User: I have a nanobody designed against late endosomal/lysosomal adaptor and MAPK and MTOR activator 4, from Rhabditomorpha. How does it sit?

Target: MAVDTTFAFLSKIPDQCGYLVISDGAIVKSDGELSNREATMAIVEKILSNTNSGALPSSKFYQITVSYTDHFYTIIESGRYTFVVKRKLHA

Starting nanobody: EVQLVESGGGLVQPGGSLRLSCVGSGRTDSINEWGWYRQAPGQEPEFLARIIRSGIINYADSVKGRFTISRDLAKSTVYLQMDYLKPEDTAVYYCNALSFRQMENAWGQGTQVTVSS

The two are predicted to dock like this:
Amino acid sequence: MAVDTTFAFLSKIPDQCGYLVISDGAIVKSDGELSNREATMAIVEKILSNTNSGALPSSKFYQITVSYTDHFYTIIESGRYTFVVKRKLHA
Amino acid sequence: EVQLVESGGGLVQPGGSLRLSCVGSGRTDSINEWGWYRQAPGQEPEFLARIIRSGIINYADSVKGRFTISRDLAKSTVYLQMDYLKPEDTAVYYCNALSFRQMENAWGQGTQVTVSS
Repeated sequence: MAVDTTFAFLSKIPDQCGYLVISDGAIVKSDGELSNREATMAIVEKILSNTNSGALPSSKFYQITVSYTDHFYTIIESGRYTFVVKRKLHA
Repeated sequence: EVQLVESGGGLVQPGGSLRLSCVGSGRTDSINEWGWYRQAPGQEPEFLARIIRSGIINYADSVKGRFTISRDLAKSTVYLQMDYLKPEDTAVYYCNALSFRQMENAWGQGTQVTVSS
């Protein structure tokens, strides 16, 4: 049995509770609370489409953070991948 | 490949201060986020502070107002200033760096902080 370790670094983020890796409009890896969450991918792609559309100031952004009371999402486009990581917010 | 080395830990009396340093080497230009965590024996790791590439900072509620994260990007170094230390702050303190471009989540070896009279 071969273990695919390409995205293992995501599992080692201490406060993560789920992630998606998106490439070419498809989930290529997912885990935890975001496992196979196609609806979450669709929302993220809509967010990225709007942030890349020129509707916001033309400055390049490094990441999108979407924050809630007890968790947040880190959304990053890097190379061929879009990473979406659900992170715990703690007191 | 990013390597992190923490320093600055030690023994301090309650109410005292320490400044931790975390020096990164390797491909540090790609780091998206630096963080500080701590772990006491038999406990889960606890988030303390993070600073993302843009400069936005978060703190855990337990240390807000007492701990300050800062960085010197030219030296690839992140600091944790710890003031008003309490015995409850006794732990091994770890620096962490996350790079999505390198697909890497790097950790230092840890530095011991002991707050005791």

Advisor: All structures and outcomes here are computed, not measured, and numbering is sequential along each chain, not by an antibody scheme.

The binder's CDR3 covers a hydrophobic patch, with Leu98, Phe100, Met103 and Asn105 around the target's helical Phe9 and Phe100 reaching the neighboring strands. The binder's Glu33 and Arg50 form salt bridges with the target's Arg87 and Asp15 respectively, and its framework residues Tyr37 and Trp107 rest against the target's Pro14.

User: What is S99V+N105D predicted to do to the strength of the complex?

Advisor: Weaken it greatly, leaving no reliable pose. In CDR3, Ser99 only grazes the target's Phe9, while Asn105 lies against Phe9 and Lys12 and hydrogen-bonds to the Lys12 backbone. Aspartate cannot donate that bond and puts a charge beside an aromatic ring, though valine may contribute too.

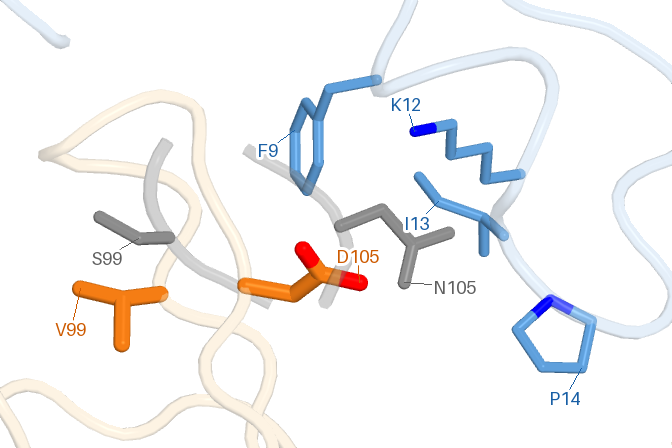
N105D and S99V near the target's Phe9 and Lys12, with old side chains gray, new ones orange and target residues blue. Each close-up shows one of several predicted models, with close polar atoms joined by dashes; only those that persist from model to model count as bonds in the text.

User: Does R50K+F100L gain or lose predicted affinity?

Advisor: It loses a great deal, and no dependable pose emerges. Lysine keeps the charge of CDR2's Arg50 but lacks its flat, branched tip for pairing with the target's Asp15. Leucine may underfill the space Phe100 occupies among the target's Phe9, Leu10, Ile76, Phe83 and Val85. Either could be responsible.

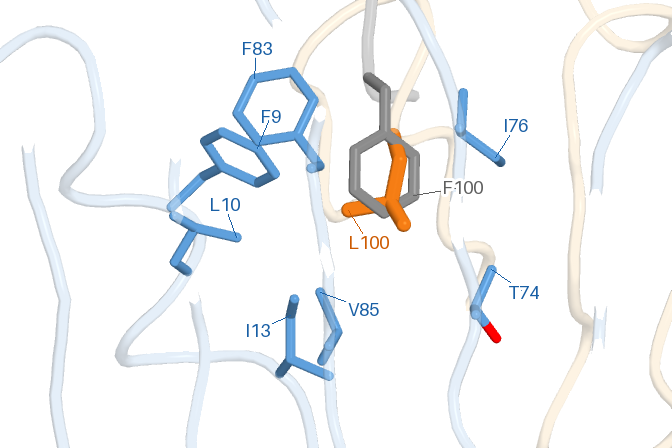
F100L amid the target's Phe9, Leu10, Ile76, Phe83 and Val85.

User: What is the expected effect of N32K+E33I+E104I on binding?

Advisor: It is expected to diminish sharply, with no convincing placement. Asn32 in CDR1 and Glu104 in CDR3 only brush the target, so the likeliest cause is that isoleucine cannot replace Glu33's salt bridge to the target's Arg87.

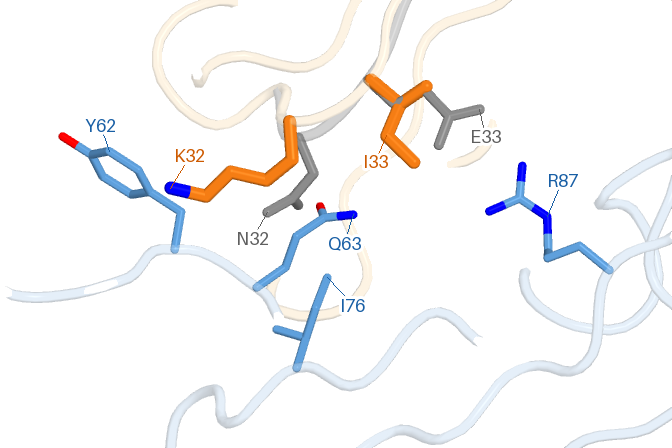
E33I and N32K laid onto the earlier pose, near the target's Gln63, Ile76 and Arg87.

User: Is L98W+E104M worth synthesizing for tighter binding?

Advisor: No, it is predicted to bind worse. Leu98 meets the target's Phe9 and Ile13, whereas tryptophan keeps only Ile13, perhaps because its rigid rings fit poorly. Met104 stays peripheral, and the binder's Phe47 loses the target's His90.

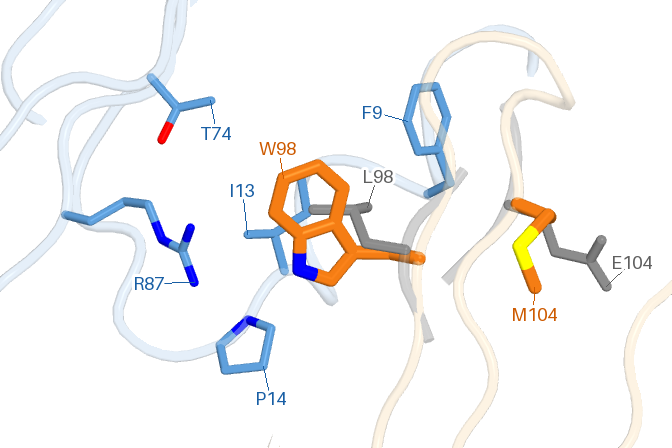
L98W and E104M with the target's Phe9, Ile13 and Pro14.

User: R50Y+S54G: keep or toss, on predicted binding?

Advisor: Keep; predicted binding improves, making this the best design so far. Arg50 pairs with the target's Asp15 but sits near the like-charged Arg87. Tyrosine gives up the salt bridge and lies against Pro14, Phe72 and Arg87, plausibly trading repulsion for packing. Gly54, also in CDR2, only skims the target's Gln63.

The binder's Ile56 now reaches Phe72 and its Asn58 hydrogen-bonds to Asp15. Its Phe47 replaces Tyr37 against Pro14, while framework contacts with the target's His90 and Ala91 fade.

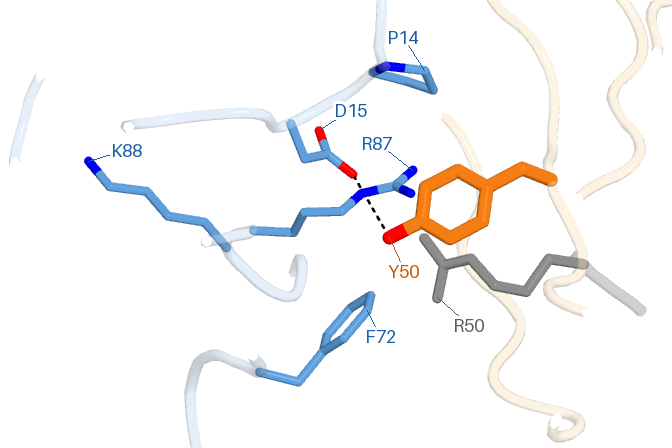
R50Y beside the target's Pro14, Asp15, Phe72 and Arg87.

User: Could I56Y+N58H+R101Q give a tighter predicted hold?

Advisor: No, a looser one. Tyr56 loses isoleucine's contact with the target's Phe72, and His58 exchanges the Asp15 hydrogen bond for contact with the target's Leu89. Position 101 remains marginal, so the CDR2 losses seem the likelier explanation.

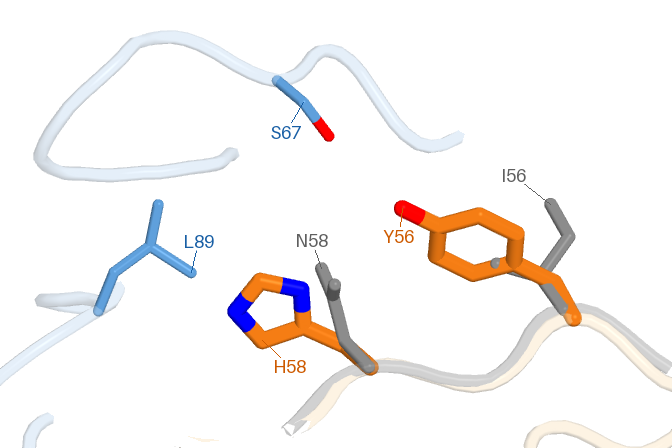
N58H and I56Y near the target's Ser67 and Leu89, with the old binder laid onto the new pose.

User: What does Y50R+M103A do to the modelled strength of the complex?

Advisor: Weakens it. Arg50 recovers the Asp15 salt bridge, along with its uneasy proximity to Arg87, and the binder's Ile56 and Asn58 contacts go. Met103 spans the target's Thr6, Phe7, Phe9, Tyr81 and Phe83, but alanine reaches only Phe9. Both mutations may cost something.

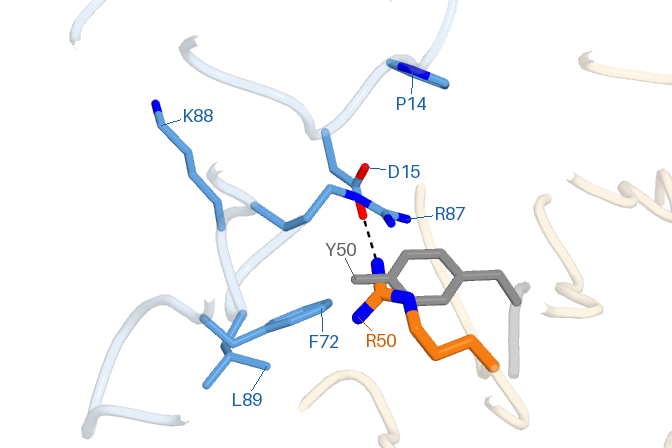
Y50R beside the target's Asp15, Phe72 and Arg87.

User: Does F100D+E104M gain or lose modelled affinity?

Advisor: It loses heavily, with no credible pose. Aspartate replaces a ring enclosed by the target's hydrophobic side chains, and burying a charge there should be costly. Position 104 hardly contacts the target and is the lesser suspect.

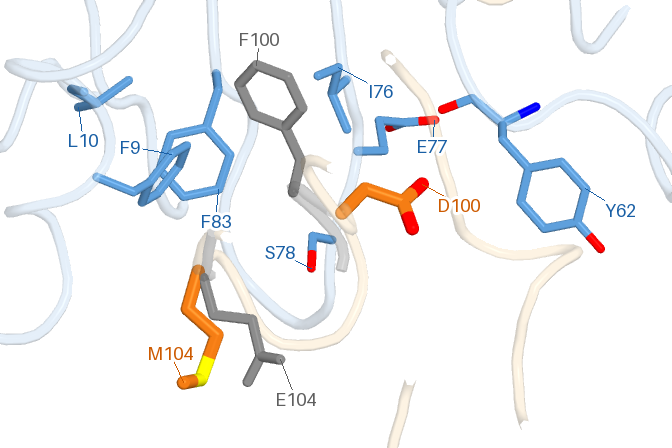
F100D and E104M with the target's Phe9, Leu10, Ile76 and Phe83.

User: How is D29Q+G54S expected to affect binding?

Advisor: No notable effect is expected, and the best design so far stands. CDR1's position 29 only grazes the target's Tyr62 either way, and Ser54 is similarly peripheral. Restoring serine at no evident cost suggests that Tyr50 drove the earlier gain.

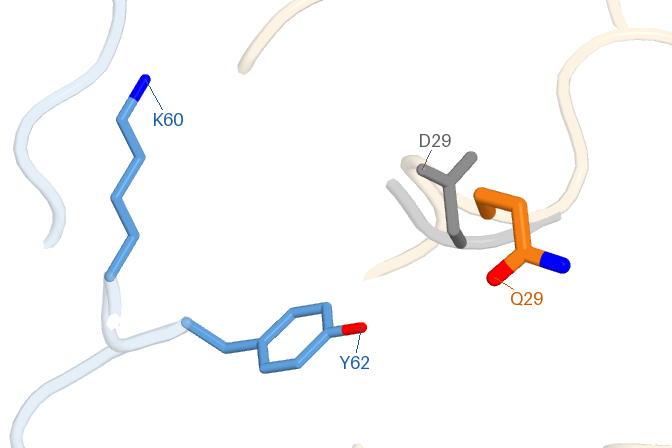
D29Q near the target's Lys60 and Tyr62.

User: Would Y59F+F100W+M103A be worth making for tighter binding?

Advisor: No, it is predicted to bind far worse. Trp100 keeps most of phenylalanine's neighbors but swaps the target's Leu10 for Thr74. Ala103 retains only Thr6, and the binder's Leu98 leaves Phe9. CDR2's position 59 stays marginal. A bulkier ring beside a vacated space probably disturbs the hydrophobic fit.

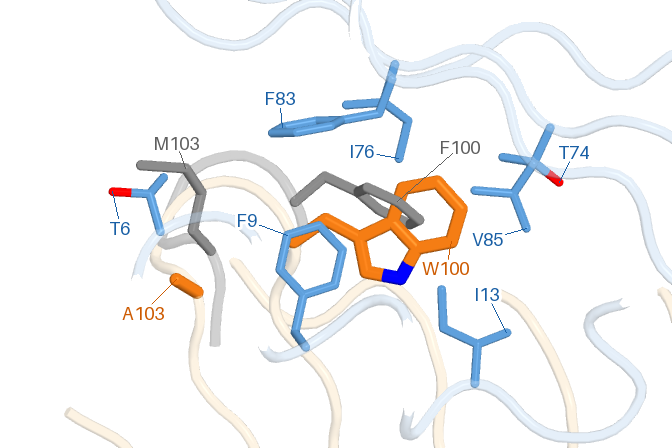
F100W and M103A with the target's Thr6, Phe9, Thr74 and Phe83.

User: Y50L+Y59F: do the predictions say keep or toss?

Advisor: Toss; predicted binding worsens and the pose shifts. Leu50 only brushes the target's Phe72 and Arg87, and Phe59 makes no lasting contact. The binder's Tyr37 picks up Pro14 and Asp15 as its Phe47, Ile56 and Asn58 lose their partners. Leucine seems to offer neither tyrosine's broad face nor arginine's charge.

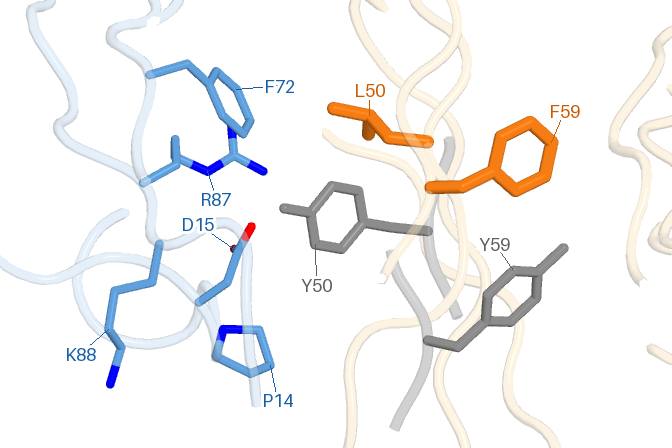
Y50L and Y59F with the target's Pro14, Phe72 and Arg87.

User: Could Y50R+M103F+N105V tighten the modelled hold?

Advisor: Yes, the predicted hold is tighter, and this becomes the best design so far. Phe103 covers the same residues as methionine, but a ring plausibly suits the target's aromatic Phe7, Phe9, Tyr81 and Phe83 better. Asn105 is only lightly engaged in the Tyr50 design, whereas valine nestles against Phe9, Lys12 and Ile13. Arg50 regains Asp15, and the binder's Asn32 reaches the target's Ile76. The added CDR3 packing is the likely benefit, though no mutation is isolated.

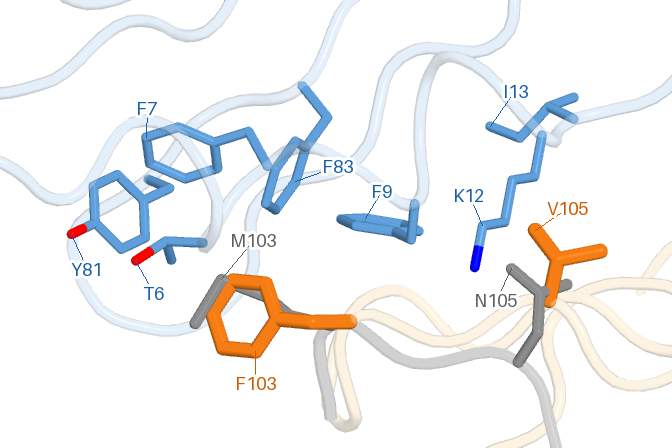
M103F and N105V against the target's Phe7, Phe9, Lys12, Ile13, Tyr81 and Phe83.

User: What is N32F+I57A+F103A predicted to do to the complex's strength?

Advisor: Weaken it. Phe32 adds the target's Gln63 and Thr74 to asparagine's Ile76 contact, and position 57 in CDR2 stays clear of the target. Ala103, however, keeps only Phe9, and the binder's Val105 slips off that residue. The CDR1 gain apparently cannot compensate.

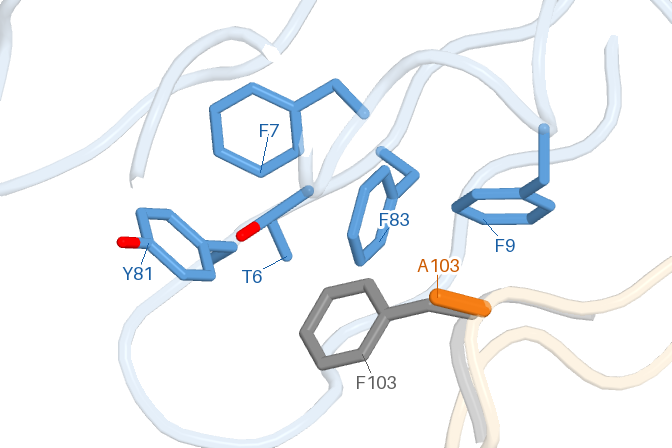
F103A facing the target's Thr6, Phe7, Phe9, Tyr81 and Phe83.

User: Does predicted affinity rise or fall with N32L+I56T+F103A?

Advisor: It falls. Leu32 adds the target's Gln63, Thr56 loses a faint touch on Thr65, and Ala103 again reaches only Phe9. A similar result with different accompanying mutations points to the missing ring.

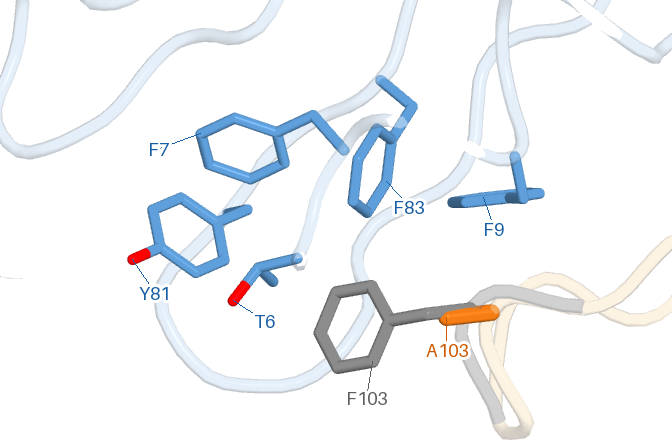
F103A beside the target's Phe7, Phe9, Tyr81 and Phe83.

User: What effect on binding is expected from I52T+F103A+V105P?

Advisor: A severe drop is expected, with no trustworthy pose. Besides the loss of Phe103, proline replaces a well-seated valine and removes a backbone hydrogen-bond donor, possibly distorting CDR3. Ile52 in CDR2 has only light contacts to lose.

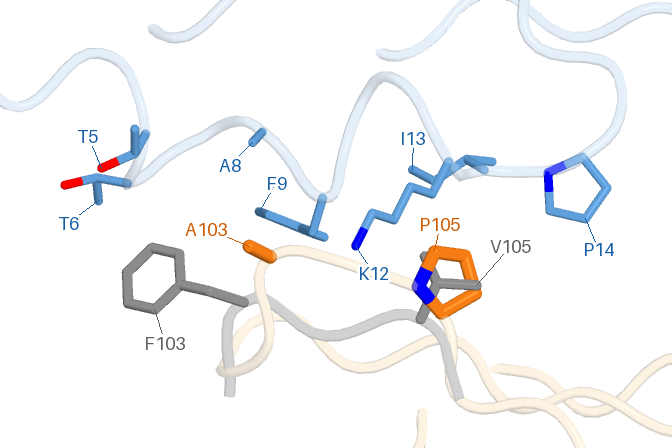
F103A and V105P laid onto the earlier pose, near the target's Phe9, Lys12 and Ile13.

User: If I want tighter binding, is R50L+I52M+S99R worth synthesizing?

Advisor: No, predicted binding is much worse. Leu50 meets the target's Phe72 and Leu89 but forfeits the Asp15 salt bridge. Met52 settles against Thr65 and Phe72, while Arg99 finds no stable partner. The binder's Phe100 also loses Phe83 and its Phe103 loses Phe7, so the disturbance seems to extend into the hydrophobic patch.

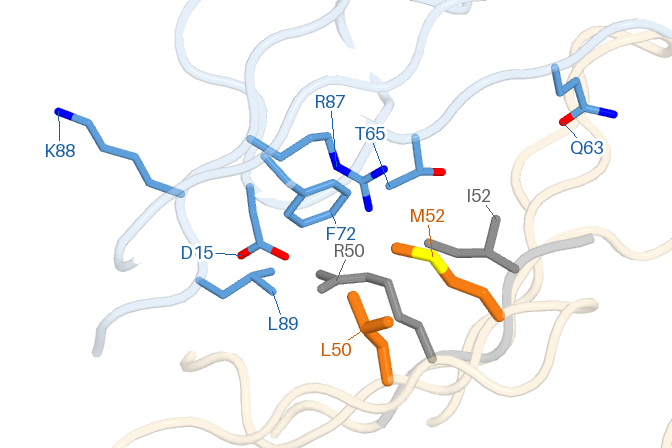
R50L and I52M with the target's Asp15, Thr65, Phe72 and Leu89.

User: I56L+L98E+S99N: keep or toss, going by modelled binding?

Advisor: Toss; predicted binding worsens. Glu98 keeps contact with the target's Ile13 and adds a salt bridge to Arg87, Leu56 stays peripheral, and Asn99 loses a glancing touch on Phe9. The contacts don't explain the decline, though partly burying a charge may cost more than the bridge returns.

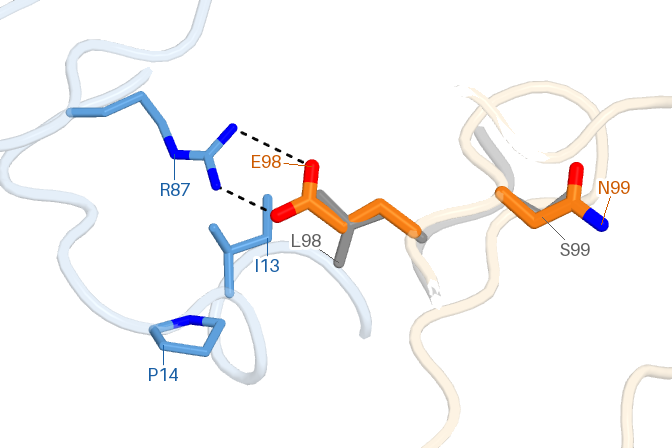
L98E and S99N near the target's Ile13, Pro14 and Arg87.

User: Which design comes out best overall?

Advisor: The one from round twelve, which differs from the start by S54G+M103F+N105V, with position 50 back at arginine. It is predicted to bind better than the starting design, with moderate confidence in its interface.

Final nanobody: EVQLVESGGGLVQPGGSLRLSCVGSGRTDSINEWGWYRQAPGQEPEFLARIIRGGIINYADSVKGRFTISRDLAKSTVYLQMDYLKPEDTAVYYCNALSFRQFEVAWGQGTQVTVSS

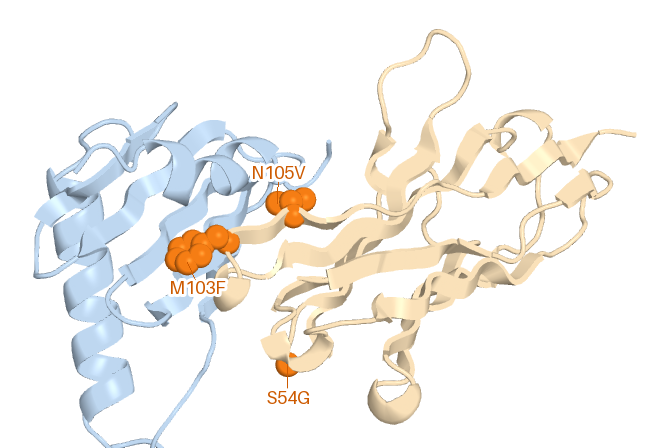
The whole final complex, with the target pale blue, the binder pale orange and side chains that differ from the start as orange spheres.

User: What does this target want from a binder?

Advisor: The predictions favor a close-fitting hydrophobic CDR3 around the target's Phe9 and neighboring strands: phenylalanine at binder positions 100 and 103, leucine at 98 and valine at 105. Alongside, they favor Glu33 paired with the target's Arg87, framework aromatics against Pro14, and either arginine at 50 to pair with Asp15 or tyrosine there to cover Pro14, Phe72 and Arg87.

They disfavor variants with acidic residues at 98, 100 or 105, tryptophan at 98 or 100, leucine at 50 or 100, alanine at 103 or proline at 105. Since mutations always come in combinations, each preference is an inference. The broader pattern is that extra contacts at the rim do not appear to make up for a poorly filled hydrophobic patch.